Antibody Fv variants against probable cold shock protein A

The target is probable cold shock protein A, from bacteria: MAKGTVKWFNAEKGFGFIEPEDGSADVFVHYSEINGDGFRYLEEDQVVEFEVGGGAKGTQALNVRVIR

The starting design is an antibody Fv: VH: EVQLVQSGAEVKKPGESLKISCKGSGYTLDNYMIGWVRQMPGKGLEWMGLIVPNWDETEYSPSFQGQVTISADKSITTAYLQWSSLKASDTAMYYCARNLNLSGLDDLSWGQGTLVTVSS VL: DIVMTQTPLSSPVTLGQPASISCRSSQSLQKRSGNRYLSWLQQRPGQPPRLLIYEASKRASGVPDRFSGSGAGTDFTLKISRVEAEDVGVYYCMQSLQSFVTFGGGTKVEIK

Predicted structure:
Amino acid sequence: MAKGTVKWFNAEKGFGFIEPEDGSADVFVHYSEINGDGFRYLEEDQVVEFEVGGGAKGTQALNVRVIR
Amino acid sequence: EVQLVQSGAEVKKPGESLKISCKGSGYTLDNYMIGWVRQMPGKGLEWMGLIVPNWDETEYSPSFQGQVTISADKSITTAYLQWSSLKASDTAMYYCARNLNLSGLDDLSWGQGTLVTVSS
Amino acid sequence: DIVMTQTPLSSPVTLGQPASISCRSSQSLQKRSGNRYLSWLQQRPGQPPRLLIYEASKRASGVPDRFSGSGAGTDFTLKISRVEAEDVGVYYCMQSLQSFVTFGGGTKVEIK
């Protein structure tokens, strides 16, 4: 599990970037990976927990949960 | 050592189509985006939009929505800017830039520019 | 829609003298973390822009220490302590707080 802060998220397009707390490169997040209490979008400055996953399209945040 | 190399200058007539390119080289990093910036002669910088090539996600400035198409071919690390029908007012220098709106920005890279001249 | 306003529009400077450029944003560029999403770009004549300062005050790699950035919230300043001939060009502030980028109108620095 990694932690980070939402840098920005475009709610209309459903994607954004998370700034990891350890100073590593920003991580792409798609709305489909945002789960928990029914939210399908993120807001800037939210603190999140997530898994770092890889795939054919590259690294992304998985199982993103807002922890404030 | 990250480089963005843009396609060469273009001289076109109004009504013609055009697709210019921005090829990245060096380390190809995860979580990157390519933005396009217009600079009309003697004027400042204007944000046109971006693409996240790995995810094919785009966003356009309201001033450019519907005016241009931004696309990418991830397999060759190349982004494109295209017009279906050029206008004389499209005469400008066009830059691509990597990671304009990511954290740090100390890895921000700019292409050399593509001059587009549209005249009768 | 974050509007970036630069002053002055033109800054003629005697070689070796300081220059100061102001940038004001229509809303705060500072997040609760304290991070400031303001950058300064330099565009020399005939060249693409290059990054000078990021996060309001951090110099990019290869930028001389005569360049310094400061500010918080909505008000930011770029200073050149001793202007050299190679510093001629146009300087832009840029916000990167949101998914889209907004530039200031530019400040032309020239030798008088």

The site is a strand surface bearing target W8, F15, F17 and F28, bordered by charged residues including K7, E19, D26, D45 and K57. The heavy-chain loops cover the aromatic patch, while the light-chain loops meet the edge around target K7. Numbering is sequential along each chain, with no antibody scheme applied.

The structures are modeled, and every binding effect is a prediction from them, not a measurement. Each trial mutates the working design, the best so far, and is compared with it.

The first trial makes heavy-chain T58S in CDR-H2, where the threonine's backbone hydrogen-bonds to target K13. What T58S produces is essentially unaltered predicted binding, so it is not kept. Serine makes the same bond, which presumably has no need of threonine's methyl group.

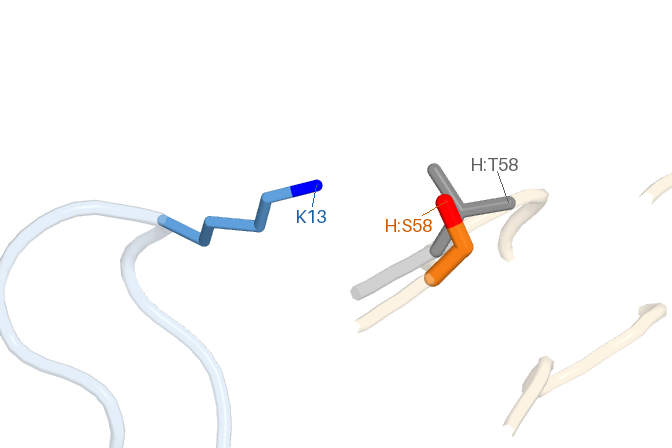
Heavy-chain T58S, with the old side chain in gray, the new one in orange and target K13 in blue. These views use one predicted model apiece and draw its polar contacts as dashes; only those that persist from model to model count as bonds in the text.

Light-chain N35K changes a CDR-L1 asparagine that hydrogen-bonds to target E19. The variant is expected to bind about as avidly as the working design, which stands. Lysine forms a salt bridge with that glutamate, perhaps gaining little once the cost of shedding water is paid.

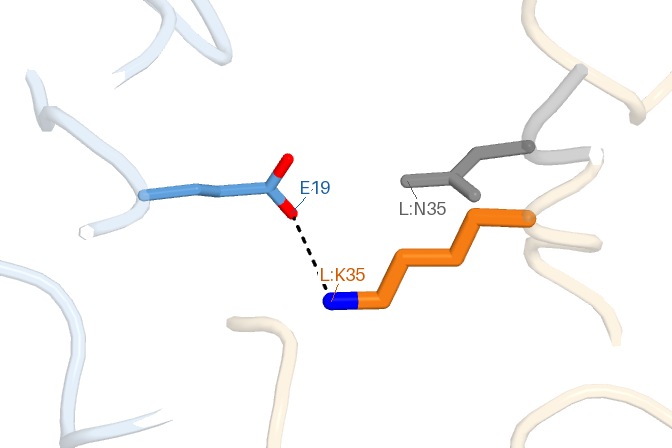
Light-chain N35K beside target E19.

Light-chain S96A alters a CDR-L3 serine whose backbone hydrogen-bonds to target K7. With this mutation, the complex is predicted to form about as readily, and serine stays. Alanine only grazes the lysine, suggesting that this bond matters little here.

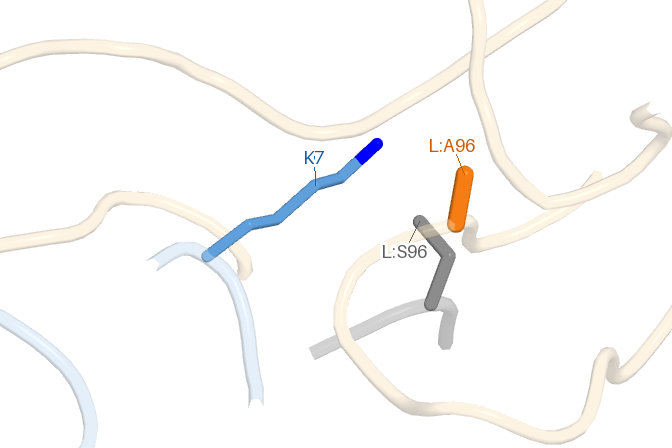
Light-chain S96A beside target K7.

Heavy-chain L102Y replaces a CDR-H3 leucine resting on target F17. In this model, it appears to leave the binder no better or worse at binding, and is set aside. Tyrosine still covers target F17, reaches A25 and D26, and hydrogen-bonds to the D26 backbone. Losses elsewhere, such as heavy-chain M33 leaving target W8, may offset these gains.

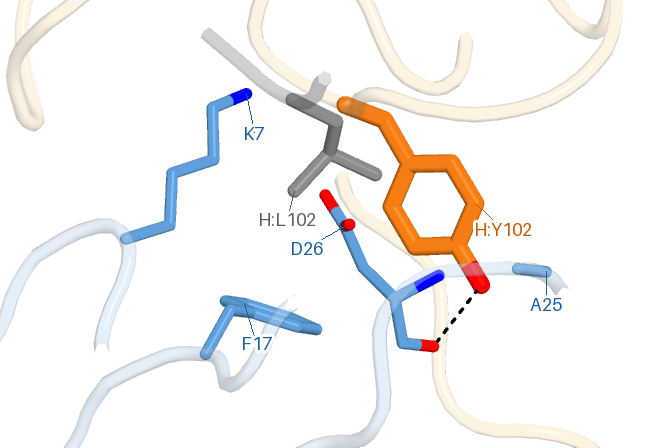
Heavy-chain L102Y with target K7, F17, A25 and D26.

Heavy-chain N54D changes a CDR-H2 asparagine that lies against target K57 and hydrogen-bonds to its backbone. All told, the variant is predicted to bind much as before, so asparagine remains. Aspartate lacks the amide donor and scarcely meets the lysine, which suggests that the bond is dispensable.

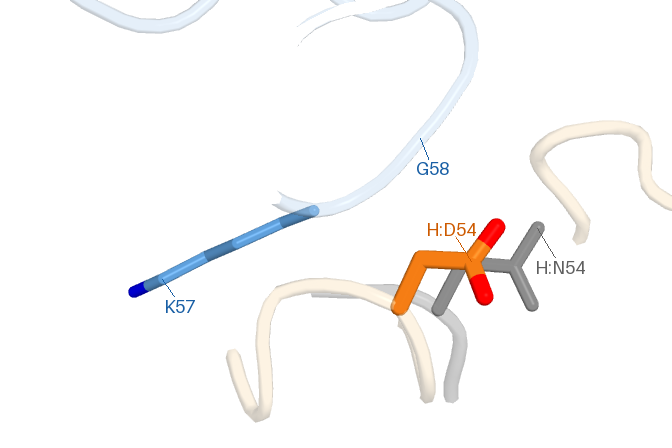
Heavy-chain N54D near target K57 and G58.

Heavy-chain W55N replaces the neighboring tryptophan, which lies across target F28, K57 and Q60. In silico, affinity declines relative to the working design, and the mutation is dropped. The variant cannot be placed reliably on the target, so its contacts are unknown, but a small amide probably cannot replace the broad ring surface.

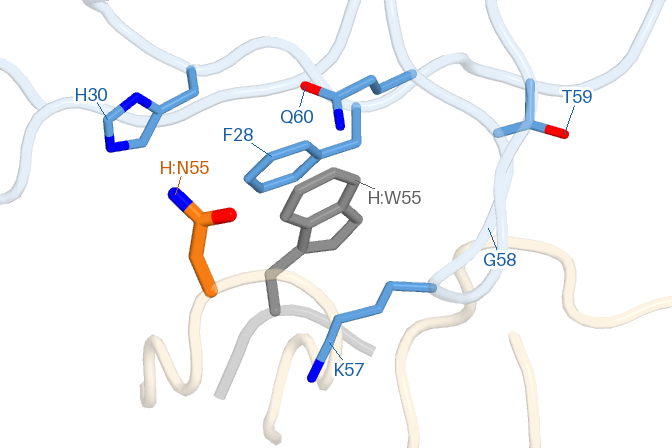
Heavy-chain W55N with target F28, H30, K57 and Q60.

Heavy-chain W55I puts a branched aliphatic residue in place of that same ring on target F28, K57 and Q60. The predicted result is weaker binding, and tryptophan stays. Isoleucine touches target F15, F28 and K57 but misses Q60, while heavy-chain V52 loses target F17 and F28. Hydrophobicity alone seems insufficient without the ring's shape and reach.

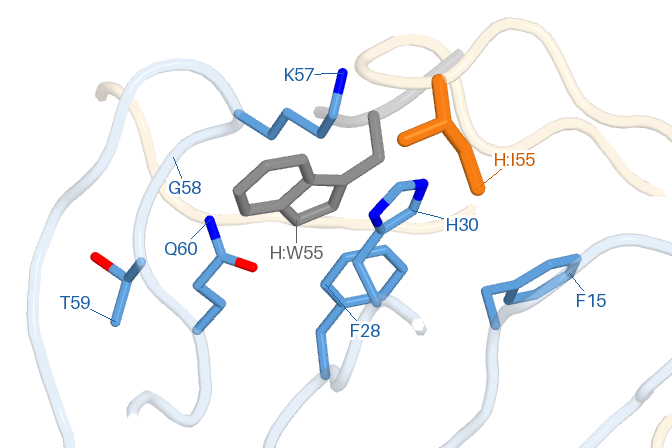
Heavy-chain W55I with target F15, F28, K57 and Q60.

Light-chain L97Y changes a CDR-L3 leucine that only brushes target K7, W8 and E44. The variant is expected to bind more avidly, and it becomes the working design. Tyrosine is also peripheral, skimming target K7, E44 and D45. Nearby, light-chain K31 settles against target K7 but loses its bond to the V6 backbone. These contacts do not clearly explain the gain.

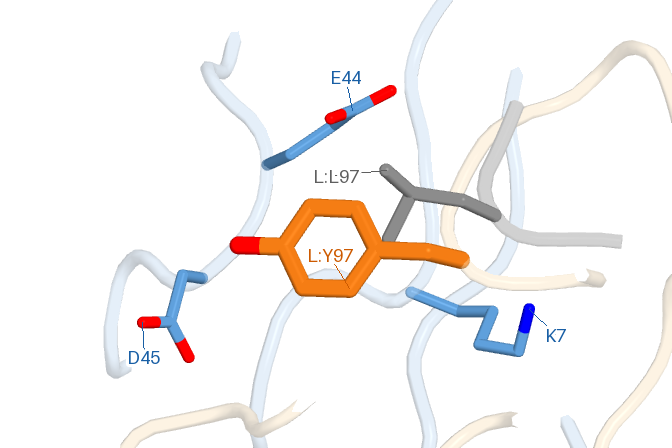
Light-chain L97Y near target K7, E44 and D45.

Heavy-chain W55Y substitutes another aromatic for the tryptophan on target F28, K57 and Q60. The modeled complex forms less readily, so the mutation is discarded. Tyrosine keeps contact with target F28 and K57 and hydrogen-bonds to Q60. Taken with the asparagine and isoleucine variants, this suggests that the position needs the full area of the indole.

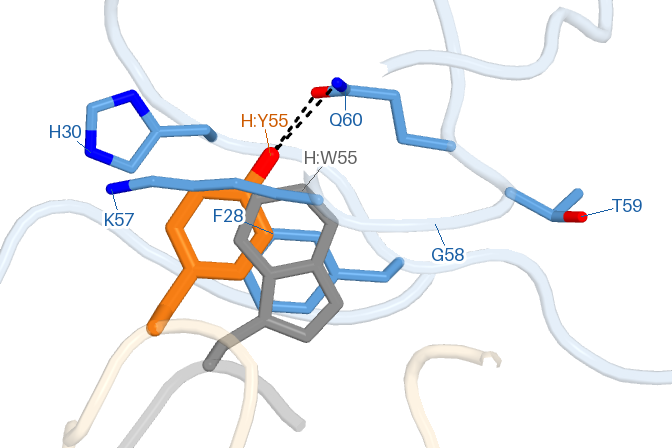
Heavy-chain W55Y with target F28, H30, K57 and Q60.

Heavy-chain E57W replaces a CDR-H2 glutamate lying against target F15. In this model, it leaves the binder worse at binding and is not kept. Tryptophan contacts target W8, K13 and F15, but heavy-chain W55 loses target Q60 and heavy-chain T58 loses a hydrogen bond to target K13. The added bulk may disturb the loop's fit.

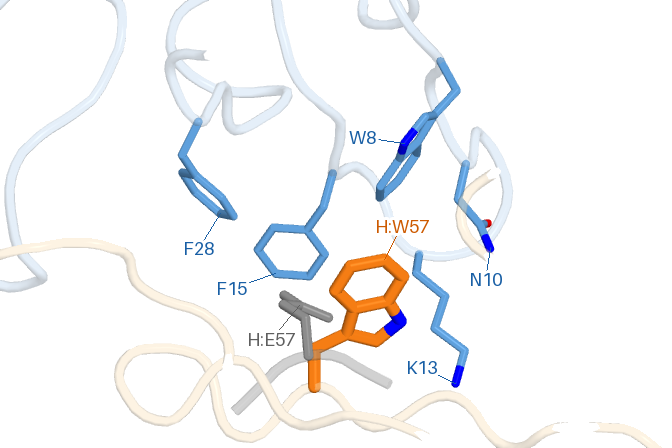
Heavy-chain E57W among target W8, N10, K13, F15 and F28.

Light-chain S96N returns to the serine whose backbone bonds to target K7. All told, the variant is predicted to bind more strongly, and the working design now carries light-chain S96N/L97Y. Asparagine keeps the same backbone bond. Elsewhere, heavy-chain L50 meets target W8 and heavy-chain S103 gains a hydrogen bond to target E19, although light-chain E55 also comes close to that like charge. The benefit may be indirect, through a shift in how the Fv sits.

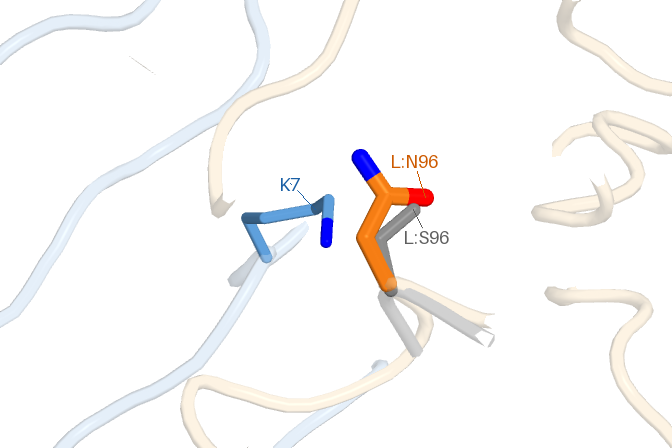
Light-chain S96N beside target K7.

Heavy-chain Y32I changes a CDR-H1 tyrosine with no consistent target contact. Computed affinity is on par with the working design, which is retained. Isoleucine makes no lasting contact either, probably explaining why the position tolerates the swap.

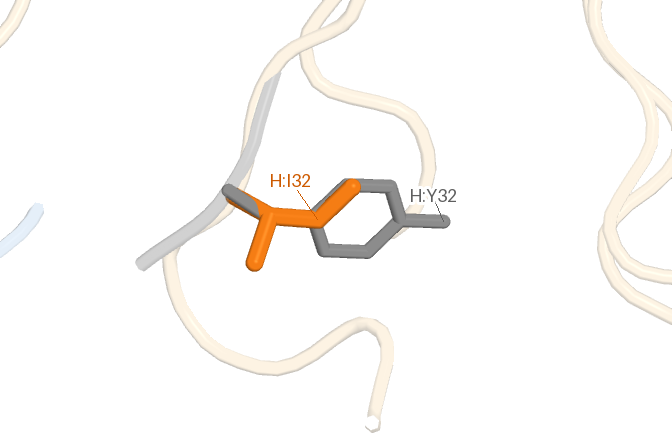
Heavy-chain Y32I, with no target residue close enough to draw.

Light-chain K31R replaces a CDR-L1 lysine that hydrogen-bonds to the target K7 backbone and lies against target K7 and D45. What K31R produces is far weaker predicted binding, and lysine stays. Arginine keeps those contacts and adds salt bridges to target E44 and D45, so the contacts do not explain the loss. Extra charge pairs in a model are no guarantee of a benefit.

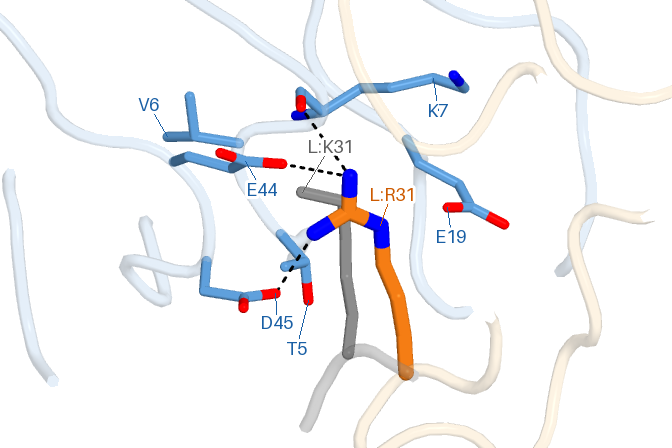
Light-chain K31R with target V6, K7, E44 and D45.

Heavy-chain N54E revisits the asparagine that touches target K57 and bonds to its backbone. The variant is expected to bind less avidly than the working design and is dropped. Glutamate stays against the lysine without the hydrogen bond. Aspartate carries the same charge and also loses that bond, yet is tolerated in the starting design, so glutamate's extra length may be the problem.

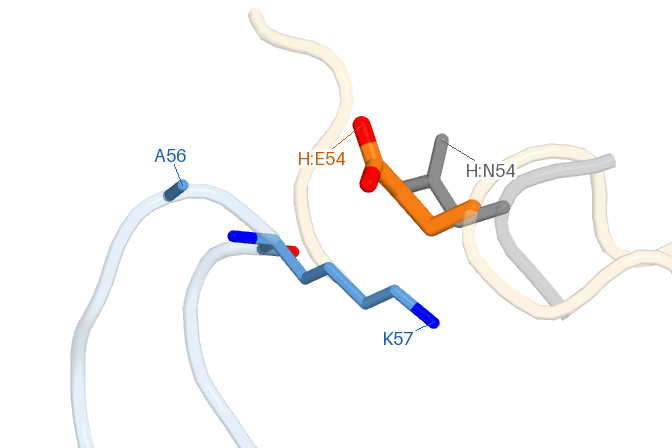
Heavy-chain N54E near target A56 and K57.

Heavy-chain S103H changes a CDR-H3 serine that hydrogen-bonds to target E19 and D26. With histidine, the complex is predicted to form less readily, so serine remains. The ring lies against target K7, E19 and D26, and the bonds to D26 persist, but the one to E19 is gone. A small hydroxyl seems better suited to bridging the two carboxylates.

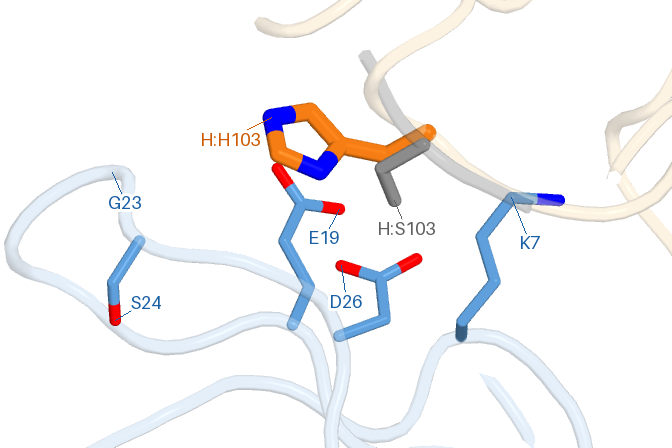
Heavy-chain S103H with target K7, E19 and D26.

Heavy-chain L50Y replaces a CDR-H2 leucine in contact with target W8. In this model, the binder appears no better or worse at binding, and leucine is retained. Tyrosine touches both target W8 and F15, while heavy-chain T58 loses a hydrogen bond to target K13, possibly an even trade.

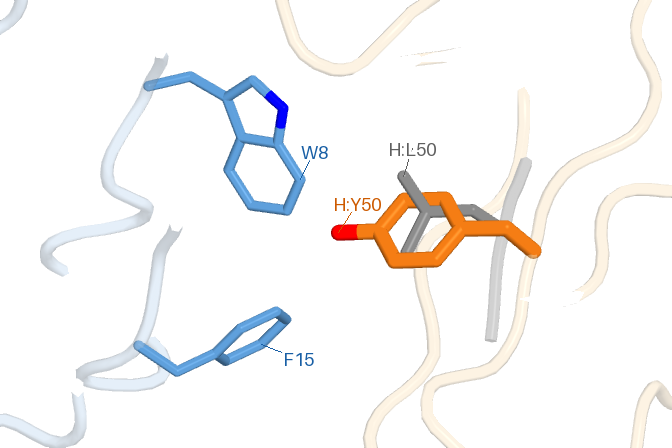
Heavy-chain L50Y beside target W8 and F15.

Heavy-chain M33L alters a CDR-H1 methionine resting on target W8 and F17. All told, the variant binds more strongly in the model, and the mutation joins the working design. Leucine touches the same rings, and light-chain K31 regains its bond to the target V6 backbone while easing off the K7 side chain. Being less flexible than methionine, leucine may cost less to hold in place.

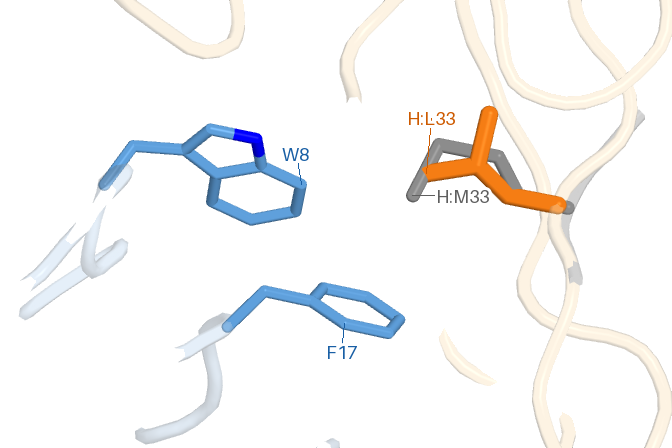
Heavy-chain M33L beside target W8 and F17.

Heavy-chain L102G changes the leucine that now lies against target F17 and D26. In silico, affinity declines sharply, and the working design stands. Glycine leaves target F17 and only skims K7 and D26, while heavy-chain L50 and V52 both lose target F15. Since tyrosine is tolerated here, the likely requirement is a side chain large enough to cover target F17.

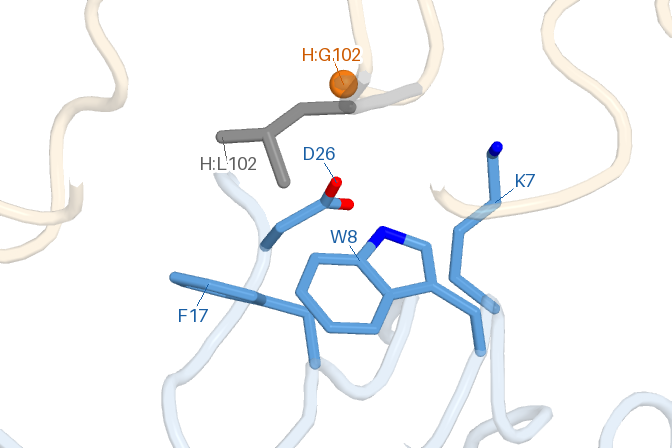
Heavy-chain L102G with target K7, W8, F17 and D26.

The best design overall carries heavy-chain M33L and light-chain S96N/L97Y, and is predicted to bind far better than the start: VH: EVQLVQSGAEVKKPGESLKISCKGSGYTLDNYLIGWVRQMPGKGLEWMGLIVPNWDETEYSPSFQGQVTISADKSITTAYLQWSSLKASDTAMYYCARNLNLSGLDDLSWGQGTLVTVSS VL: DIVMTQTPLSSPVTLGQPASISCRSSQSLQKRSGNRYLSWLQQRPGQPPRLLIYEASKRASGVPDRFSGSGAGTDFTLKISRVEAEDVGVYYCMQNYQSFVTFGGGTKVEIK

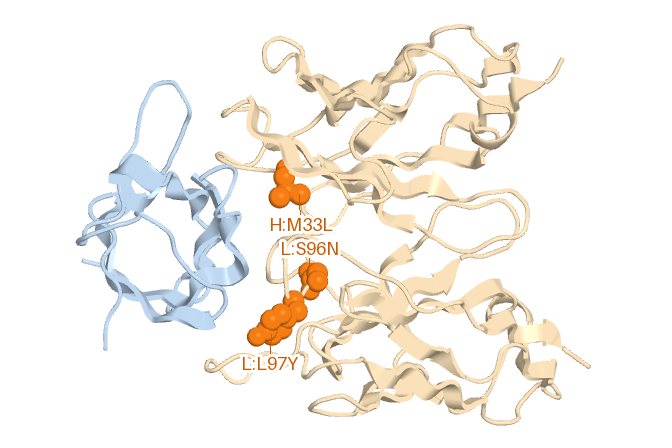
The final complex, with the target in pale blue, the binder in pale orange and the side chains that differ from the start as orange spheres.

The predictions favor a binder that covers target W8, F15, F17 and F28 with hydrophobic side chains, supplied by heavy-chain L33, L50, V52, W55 and L102. On the heavy chain, they prefer leucine to methionine at 33, tryptophan to every alternative tried at 55, and leucine or tyrosine to glycine at 102.

At the charged edge, they favor a small hydrogen-bond donor, heavy-chain S103, between target E19 and D26, and light-chain K31 against the target V6 and K7 backbone. Light-chain N96 and Y97 are also preferred, though their own contacts do not show why. The changes to avoid are shrinking heavy-chain W55, removing the heavy-chain L102 side chain, and introducing heavy-chain N54E, E57W or S103H or light-chain K31R, even where the larger residue adds contacts.